Side-chain substitutions in a nanobody against a GxxExxY protein

A binder to this site on a GxxExxY protein from the Patescibacteria group faces mixed chemistry. A helix lies beside a strand and a loop, placing aromatic and methionine side chains near positive charges and backbone groups that need hydrogen-bond partners once water is displaced.

Target sequence: MENGKVVYKELSYEIMGAIFEVFKELGYGFKERYYEDAIAKEFSNRGIKFKRQISCKLMYKGEAIGSYRFDFLVEDKIIIELKKGDYFSRNNITQALQYLKTANLRLAILVNITSNGVKFKRILNIA

Starting nanobody (VHH) sequence: QVQLVESGGGSVQAGGSLRLSCAASGTTDDIYTMGWFRQAPGKEREGVAALLIFLGITYYADSVKGRFTVSLDNAKNTVYLQMNSLKPEDTALYYCAAGSIITDWSSLEKSMEYWGQGTQVTVSA

Backbone model:
Amino acid sequence: MENGKVVYKELSYEIMGAIFEVFKELGYGFKERYYEDAIAKEFSNRGIKFKRQISCKLMYKGEAIGSYRFDFLVEDKIIIELKKGDYFSRNNITQALQYLKTANLRLAILVNITSNGVKFKRILNIA
Amino acid sequence: QVQLVESGGGSVQAGGSLRLSCAASGTTDDIYTMGWFRQAPGKEREGVAALLIFLGITYYADSVKGRFTVSLDNAKNTVYLQMNSLKPEDTALYYCAAGSIITDWSSLEKSMEYWGQGTQVTVSA
Repeated sequence: MENGKVVYKELSYEIMGAIFEVFKELGYGFKERYYEDAIAKEFSNRGIKFKRQISCKLMYKGEAIGSYRFDFLVEDKIIIELKKGDYFSRNNITQALQYLKTANLRLAILVNITSNGVKFKRILNIA
Repeated sequence: QVQLVESGGGSVQAGGSLRLSCAASGTTDDIYTMGWFRQAPGKEREGVAALLIFLGITYYADSVKGRFTVSLDNAKNTVYLQMNSLKPEDTALYYCAAGSIITDWSSLEKSMEYWGQGTQVTVSA
């Protein structure tokens, strides 16, 4: 991050640290739901405020035309979407950005639990 | 698209010191791990040192603990390897590597997504 501030730098690092702790304890091979539940527990243990399984409607000219759901909203600021796998698809990235715009939020962190470790991707909604 | 450029390699007598640099450029926003690996002729590549940028955690191979120090200049996106008390067995091609995957030491090499070209370190007896 040579020339700019990291959006929500401290909170991002707290989230990443919590998720890595869960990975260190569980390792690879569990169902995605177990990682989600363990992450929620770790957030609680660290005093990180969050909401789970948040749905938001996609609005077009005042009418709902769809909805989005994500795993966590942390401190009402950062969306977390957890996927078990090896990479983030173009669809994953596009959907996260669309949600950020719809919800007027600045940052999503996509998380892959992989056999080699925890992969993170920051998606920014640039105003 | 991250590019890594190593520098600082060379020849030195045993007991001497060298400082390697690795400058990262491109889209570095999701680089959370950087490290150094080395490969001597006829041997498998091995991890030397690494750091987890967001946690400030460092890893070292047992063979280099107390002699090598890895550090980061965040403003320059540059990782350094200070190598002191060099031995002939430190002779190798040294590679910088970086990635977005946070993991333990044993999985570190497999997790690295970007690699430099390598810089030669030669330590004479």

All structures and binding effects described here are computational predictions, with no experimental measurements behind them. Numbering runs sequentially along each chain and follows no antibody scheme. Each design changes the binding loops (CDR1, CDR2 and CDR3) of the best design so far, and substitutions carry forward only where stated.

Design 1 makes D29Y in CDR1 and L52S in CDR2. Binder D29 grazes target M1 and R122, and L52 grazes target F20. Under these substitutions, the interface is predicted to become much weaker. No reliable bound arrangement emerges, so contacts cannot explain the loss.

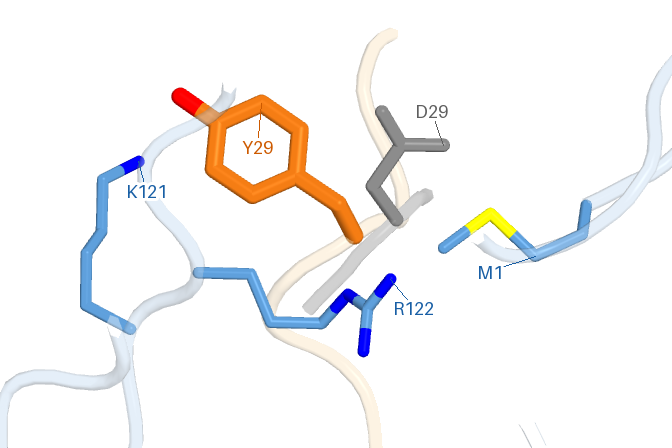
D29Y, laid onto the earlier design's pose near target M1, K121 and R122, with the old side chain gray, the new one orange and target residues blue. These views use one predicted model apiece and draw its polar contacts as dashes; the text counts only contacts that most of the models share.

Design 2 makes I102V and D104T in CDR3. Binder I102 rests against target F20 and F120 and pairs its backbone with target V118, while D104 has no lasting contact. Carrying this pair, the binder is greatly improved in predicted binding, and both substitutions are kept. V102 preserves the isoleucine's contacts, and T104 brushes target F20 and K24. Valine may fit the aromatic surface better, and threonine may be easier than a carboxylate to place beside it.

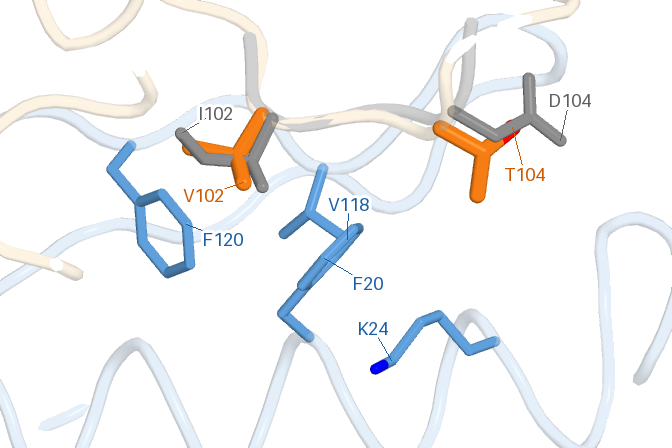
I102V and D104T with target F20, K24, V118 and F120.

Design 3 makes S111N and E113K in CDR3. Binder S111 skims target N116, and E113 forms a salt bridge with target K119. Upon substitution, the complex is expected to form far less readily. The binder cannot be placed with confidence. Replacing attraction to target K119 with repulsion is a plausible cause, although S111N may contribute.

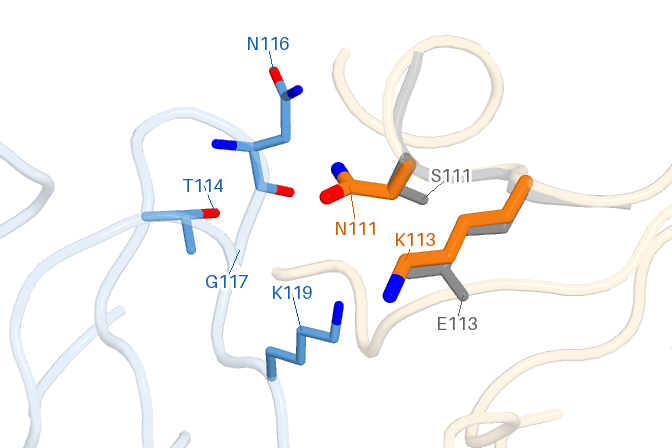
S111N and E113K, laid onto the earlier design's pose near target N116 and K119.

Design 4 makes D30N in CDR1 and T103I in CDR3. Binder D30 lies against target K121, forms a salt bridge with it and hydrogen-bonds to the target R122 backbone. Binder T103 hydrogen-bonds to the target N116 backbone. Compared with the best design so far, the pair produces much looser modelled binding. No dependable complex results, perhaps because a negative charge and a hydrogen-bonding hydroxyl disappear together.

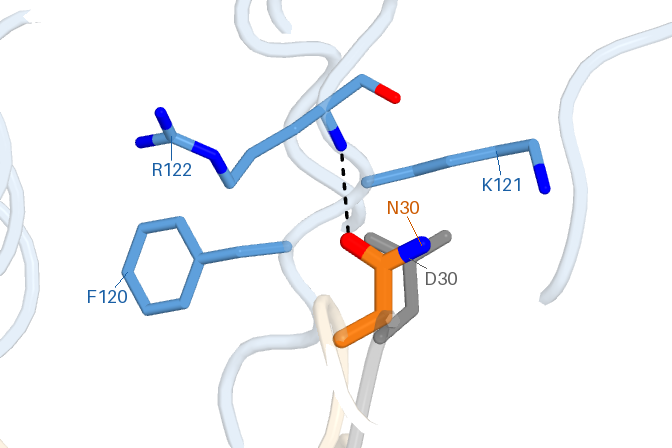
D30N with target F120, K121 and R122.

Design 5 makes L55K in CDR2 and V102I in CDR3. Both old residues contact target F20, and V102 also meets target F120 and V118. Under these changes, the computed interface becomes weaker. I102 keeps the valine's contacts, but K55 sits near target R46. Binder L52 loses its packing with target F20, though binder T28 gains a hydrogen bond to the target M1 backbone. A positive charge probably suits neither the aromatic surface nor the nearby arginine.

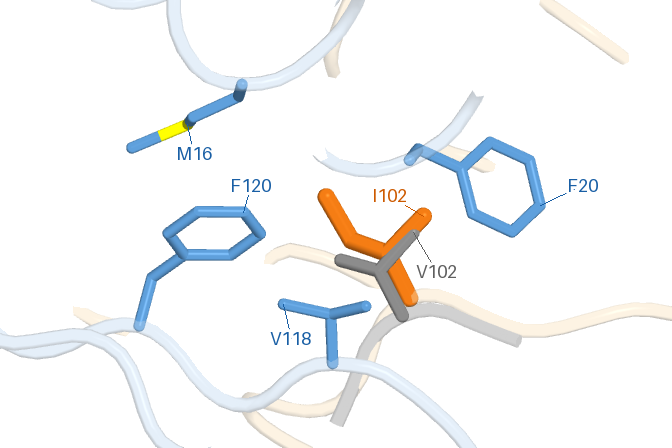
V102I with target M16, F20, V118 and F120.

Design 6 makes D30E in CDR1 and F54M in CDR2. Binder D30 engages target K121 and R122, and F54 leans on target Y13. With both substitutions, the binder is about unchanged in predicted binding, and neither is kept. M54 still covers target Y13, and E30 retains the aspartate's contacts except the salt bridge. The backbone hydrogen bond between binder S100 and target F120 also disappears. Conserving an acid and a nonpolar side chain may make these losses tolerable.

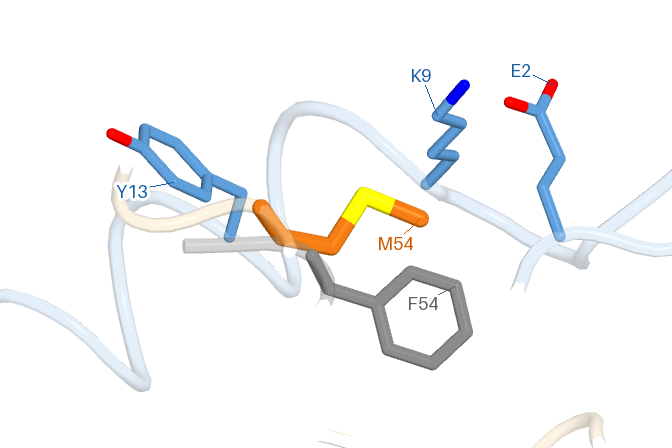
F54M with target E2, K9 and Y13.

Design 7 makes D30Y in CDR1 and S100Y in CDR3. Binder D30 holds target K121 and R122, while S100 touches target K119 and pairs with the target F120 backbone. Upon these changes, the modelled complex forms far less readily. Y30 has no stable contact, and Y100 keeps only the contact with target K119. Binder I57 and I101 newly reach target F20 and N116, respectively. The bulky rings may disrupt polar pairing along the target strand.

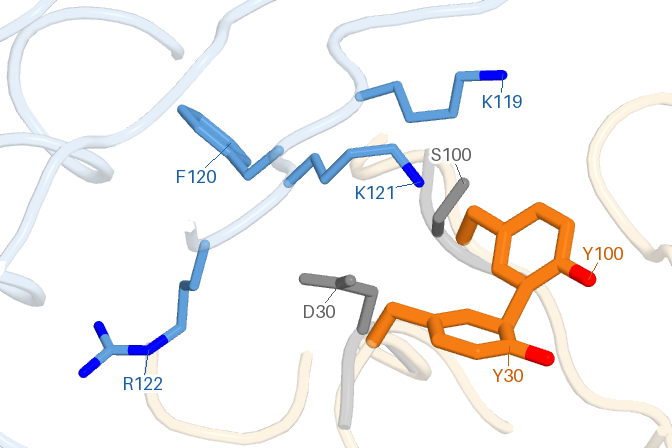
D30Y and S100Y with target K119, F120, K121 and R122.

Design 8 makes Y32R in CDR1 and I101Q in CDR3. Binder Y32 covers target M16 and F120, and I101 lies over target G117 and K119. Together the substitutions produce looser predicted binding. R32 touches target F120 and hydrogen-bonds to its backbone but leaves M16. Q101 contacts target T114, N116 and K119, with hydrogen bonds to T114 and the G117 backbone. Binder D30 and S100, however, lose their hydrogen bonds to the strand. The new polar contacts apparently do not repay the lost bonds and nonpolar burial.

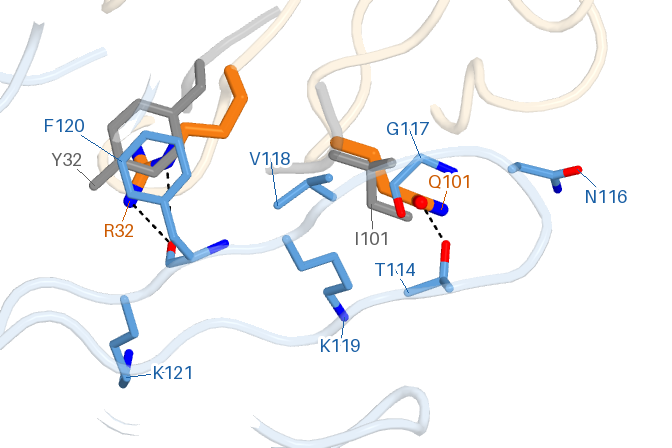
I101Q and Y32R with target T114, N116, G117, K119 and F120.

Design 9 makes S100L and S107G in CDR3. Binder S100 meets target K119 and the F120 backbone, and S107 rests on target N116. Under this pair, the interface is expected to weaken. L100 still touches target K119 but loses the backbone bond, G107 has no lasting contact, and binder D30 loses its packing with target K121. Leucine may crowd the strand, while glycine may loosen the binder loop.

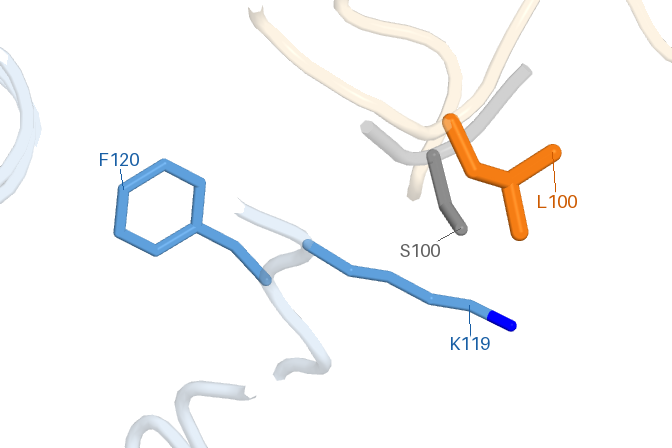
S100L with target K119 and F120.

Design 10 makes T103F and S107D in CDR3. Binder T103 hydrogen-bonds to the backbone of target N116, and S107 sits against the same residue. Carrying these substitutions, the binder is severely impaired in computed binding. Its position on the target is uncertain. Phenylalanine lacks the hydroxyl, and aspartate is costly to bury, so either could be responsible.

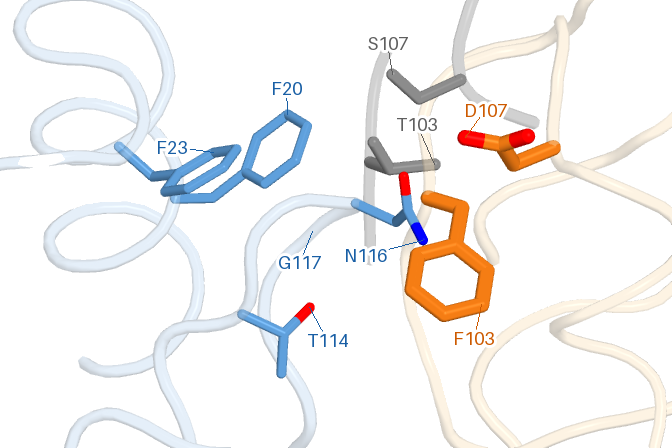
T103F and S107D with target F20, F23, T114 and N116.

Design 11 makes Y32N in CDR1 and V102F in CDR3. Binder Y32 contacts target M16 and F120, and V102 contacts target F20, F120 and V118. Upon substitution, the complex is predicted to form much less readily. N32 only grazes target F120. F102 adds target M16 and binder I57 reaches target F20, but binder D30 and S100 lose their strand hydrogen bonds. A ring at position 102 seems unable to compensate for the one removed at 32.

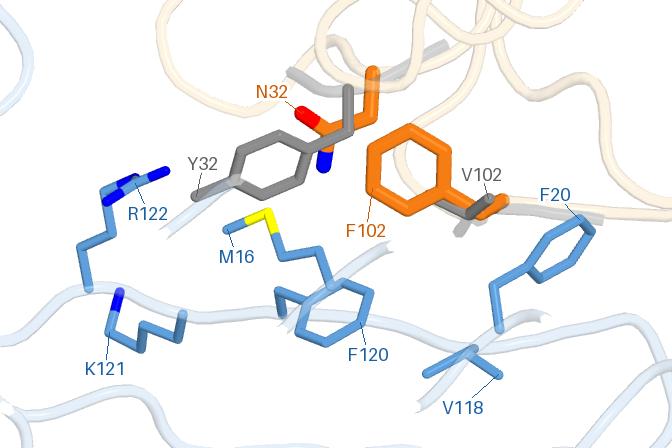
V102F and Y32N with target M16, F20, V118 and F120.

Design 12 makes V102I and S111A in CDR3. Binder V102 sits against target F20 and F120 and pairs with V118, while S111 skims target N116. Relative to the best design so far, these changes produce looser modelled binding. Both positions keep their contacts, and binder T104 settles against target F20, so the contacts do not explain the decline. Designs 2, 5 and 12 all suggest a preference for valine over isoleucine, though none tests it alone.

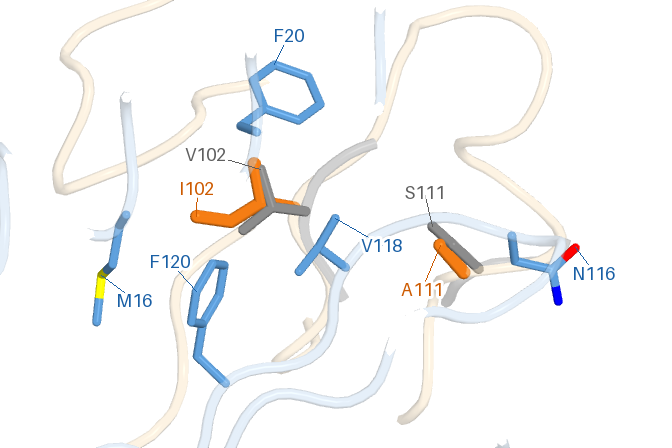
V102I and S111A with target F20, N116, V118 and F120.

Design 13 makes Y32T in CDR1 and S107Y in CDR3. Binder Y32 lies on target M16 and F120, and S107 on target N116. Under these substitutions, the predicted interface becomes far weaker. T32 makes no consistent contact, and Y107 merely brushes target S115 and N116. Binder I101 and T104 gain packing with target N116 and F20, respectively, but binder D30 and S100 again lose their strand hydrogen bonds. The ring at position 32 may help hold those residues in place.

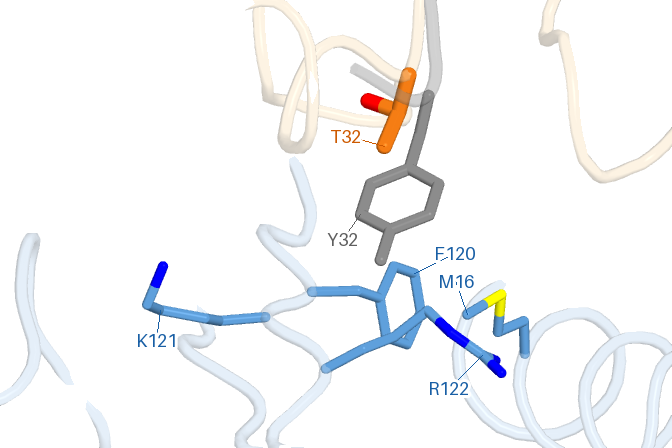
Y32T with target M16, F120, K121 and R122.

Design 14 makes Y32F in CDR1 and F54P in CDR2. Binder Y32 touches target M16 and F120, and F54 touches target Y13. Carrying this pair, the binder is improved in predicted binding, and both substitutions are kept. The old contacts persist, while F32 adds target R122 and P54 adds target M16. Binder I53 now meets target Y13, and binder L55 meets target G17. Phenylalanine keeps the ring with no hydroxyl to bury, and proline may shape CDR2 against the helix, but their contributions cannot be separated.

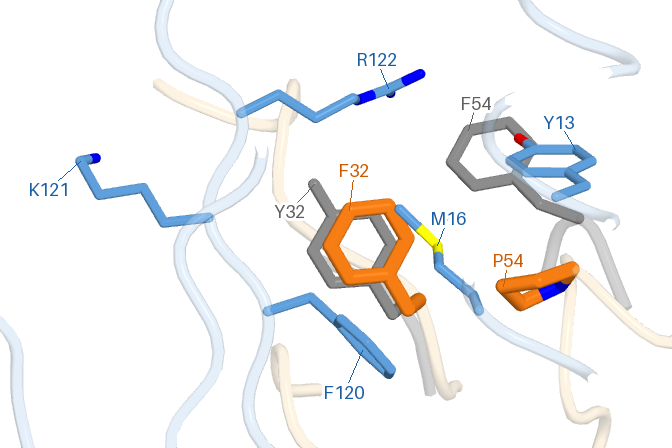
Y32F and F54P with target Y13, M16, F120 and R122.

Design 15 makes D30E and F32M in CDR1. Binder D30 engages target K121 and R122, and F32 contacts target M16, F120 and R122. Upon these changes, the computed complex forms far less readily. E30 keeps only the salt bridge, and M32 just grazes target F120. Binder D29 and S100 lose hydrogen bonds to target R122 and F120, respectively, and binder I53 leaves target Y13. Since design 6 tolerates D30E, loss of the ring is the likelier cause, although the backgrounds differ.

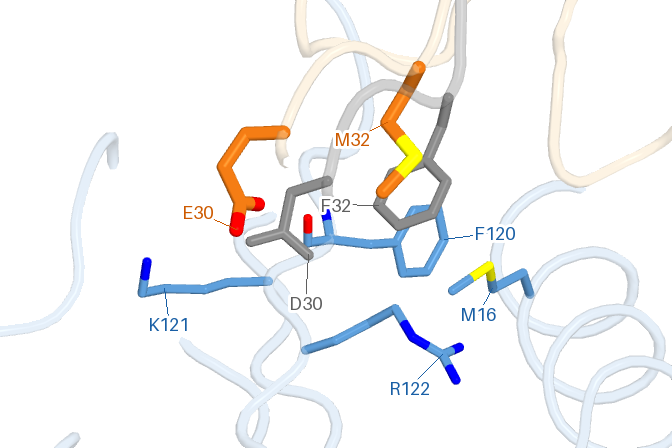
D30E and F32M with target M16, F120, K121 and R122.

Design 16 makes T103R and S111G in CDR3. Binder T103 hydrogen-bonds to the backbone of target N116, a residue that S111 lightly touches. Compared with the best design so far, the pair produces much looser predicted binding. Both contacts survive, and binder R103 and K110 gain packing with target N116, while binder D29 loses its bond to target R122. These shifts hardly explain so large a decline, though the flexibility of arginine and glycine may be costly.

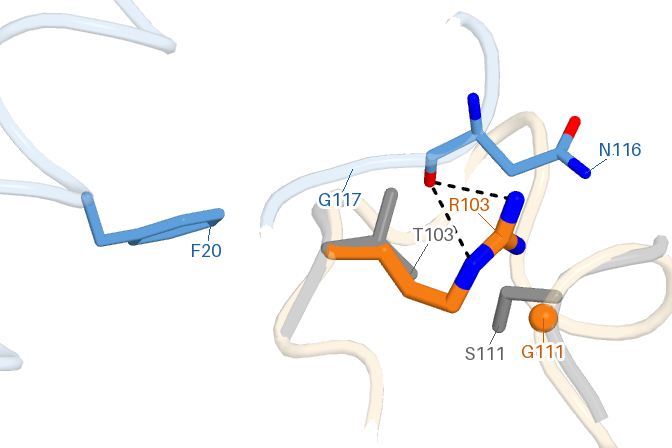
T103R and S111G with target F20, N116 and G117.

Design 17 makes L55H in CDR2 and T103L in CDR3. Binder L55 covers target G17 and F20, and T103 bonds to the target N116 backbone. Under these substitutions, the interface is expected to become much weaker. No trustworthy bound structure is obtained. Histidine may be too polar for the helix face, and the leucine side chain cannot form a hydrogen bond.

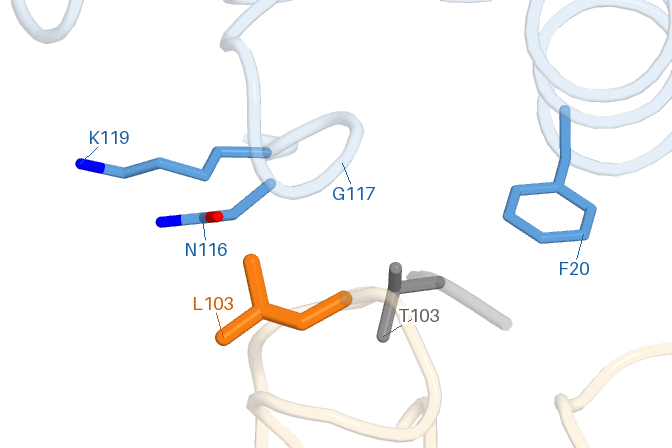
T103L with target F20, N116, G117 and K119.

Design 18 makes P54S in CDR2 and T104N in CDR3. Binder P54 rests on target Y13 and M16, and T104 brushes target F20 and K24. Carrying these changes, the binder is greatly impaired in modelled binding. S54 keeps the proline's contacts, N104 grazes only target F20, and binder I53 loses target Y13. The contact changes are modest for such an effect, which may instead reflect a less rigid CDR2 or added polarity beside the helix.

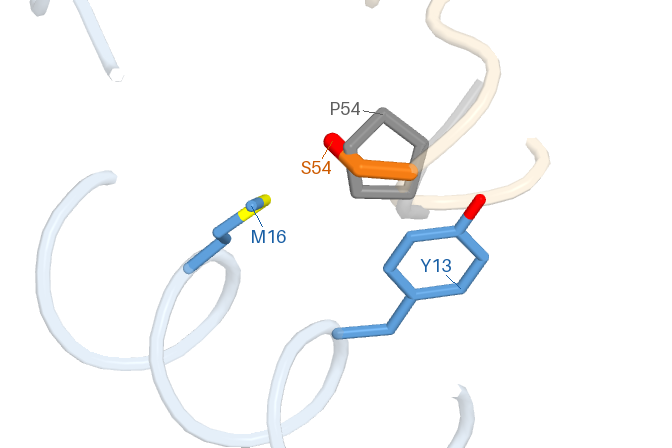
P54S with target Y13 and M16.

The best design overall is design 14, which carries Y32F, F54P, I102V and D104T. It has a confidently modelled interface and is predicted to bind far better than the starting nanobody.

Final sequence: QVQLVESGGGSVQAGGSLRLSCAASGTTDDIFTMGWFRQAPGKEREGVAALLIPLGITYYADSVKGRFTVSLDNAKNTVYLQMNSLKPEDTALYYCAAGSIVTTWSSLEKSMEYWGQGTQVTVSA

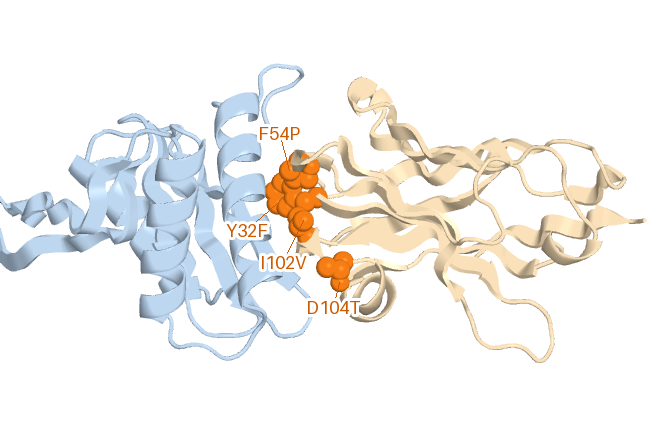
The whole final complex, with the target pale blue, the binder pale orange and side chains that differ from the start as orange spheres.

The predictions favor a binder that covers target Y13, M16, F20 and F120 with nonpolar side chains, using an aromatic ring at binder position 32, proline at 54 among the aliphatic L52, I53 and L55, and a compact valine at 102 with threonine nearby at 104. Along the target strand, they favor backbone pairing from binder S100 and V102, a nonpolar I101 between them, and acids at binder positions 30 and 113 facing target K121 and K119. Beside target N116, they favor the small hydroxyl residues T103 and S107 of the binder.

Because the substitutions come in pairs, these preferences are inferences. The predictions disfavor designs that remove the ring at binder position 32 or either acid, enlarge positions 100, 102 or 103, or put a polar or positive side chain at 55, even when new contacts appear elsewhere.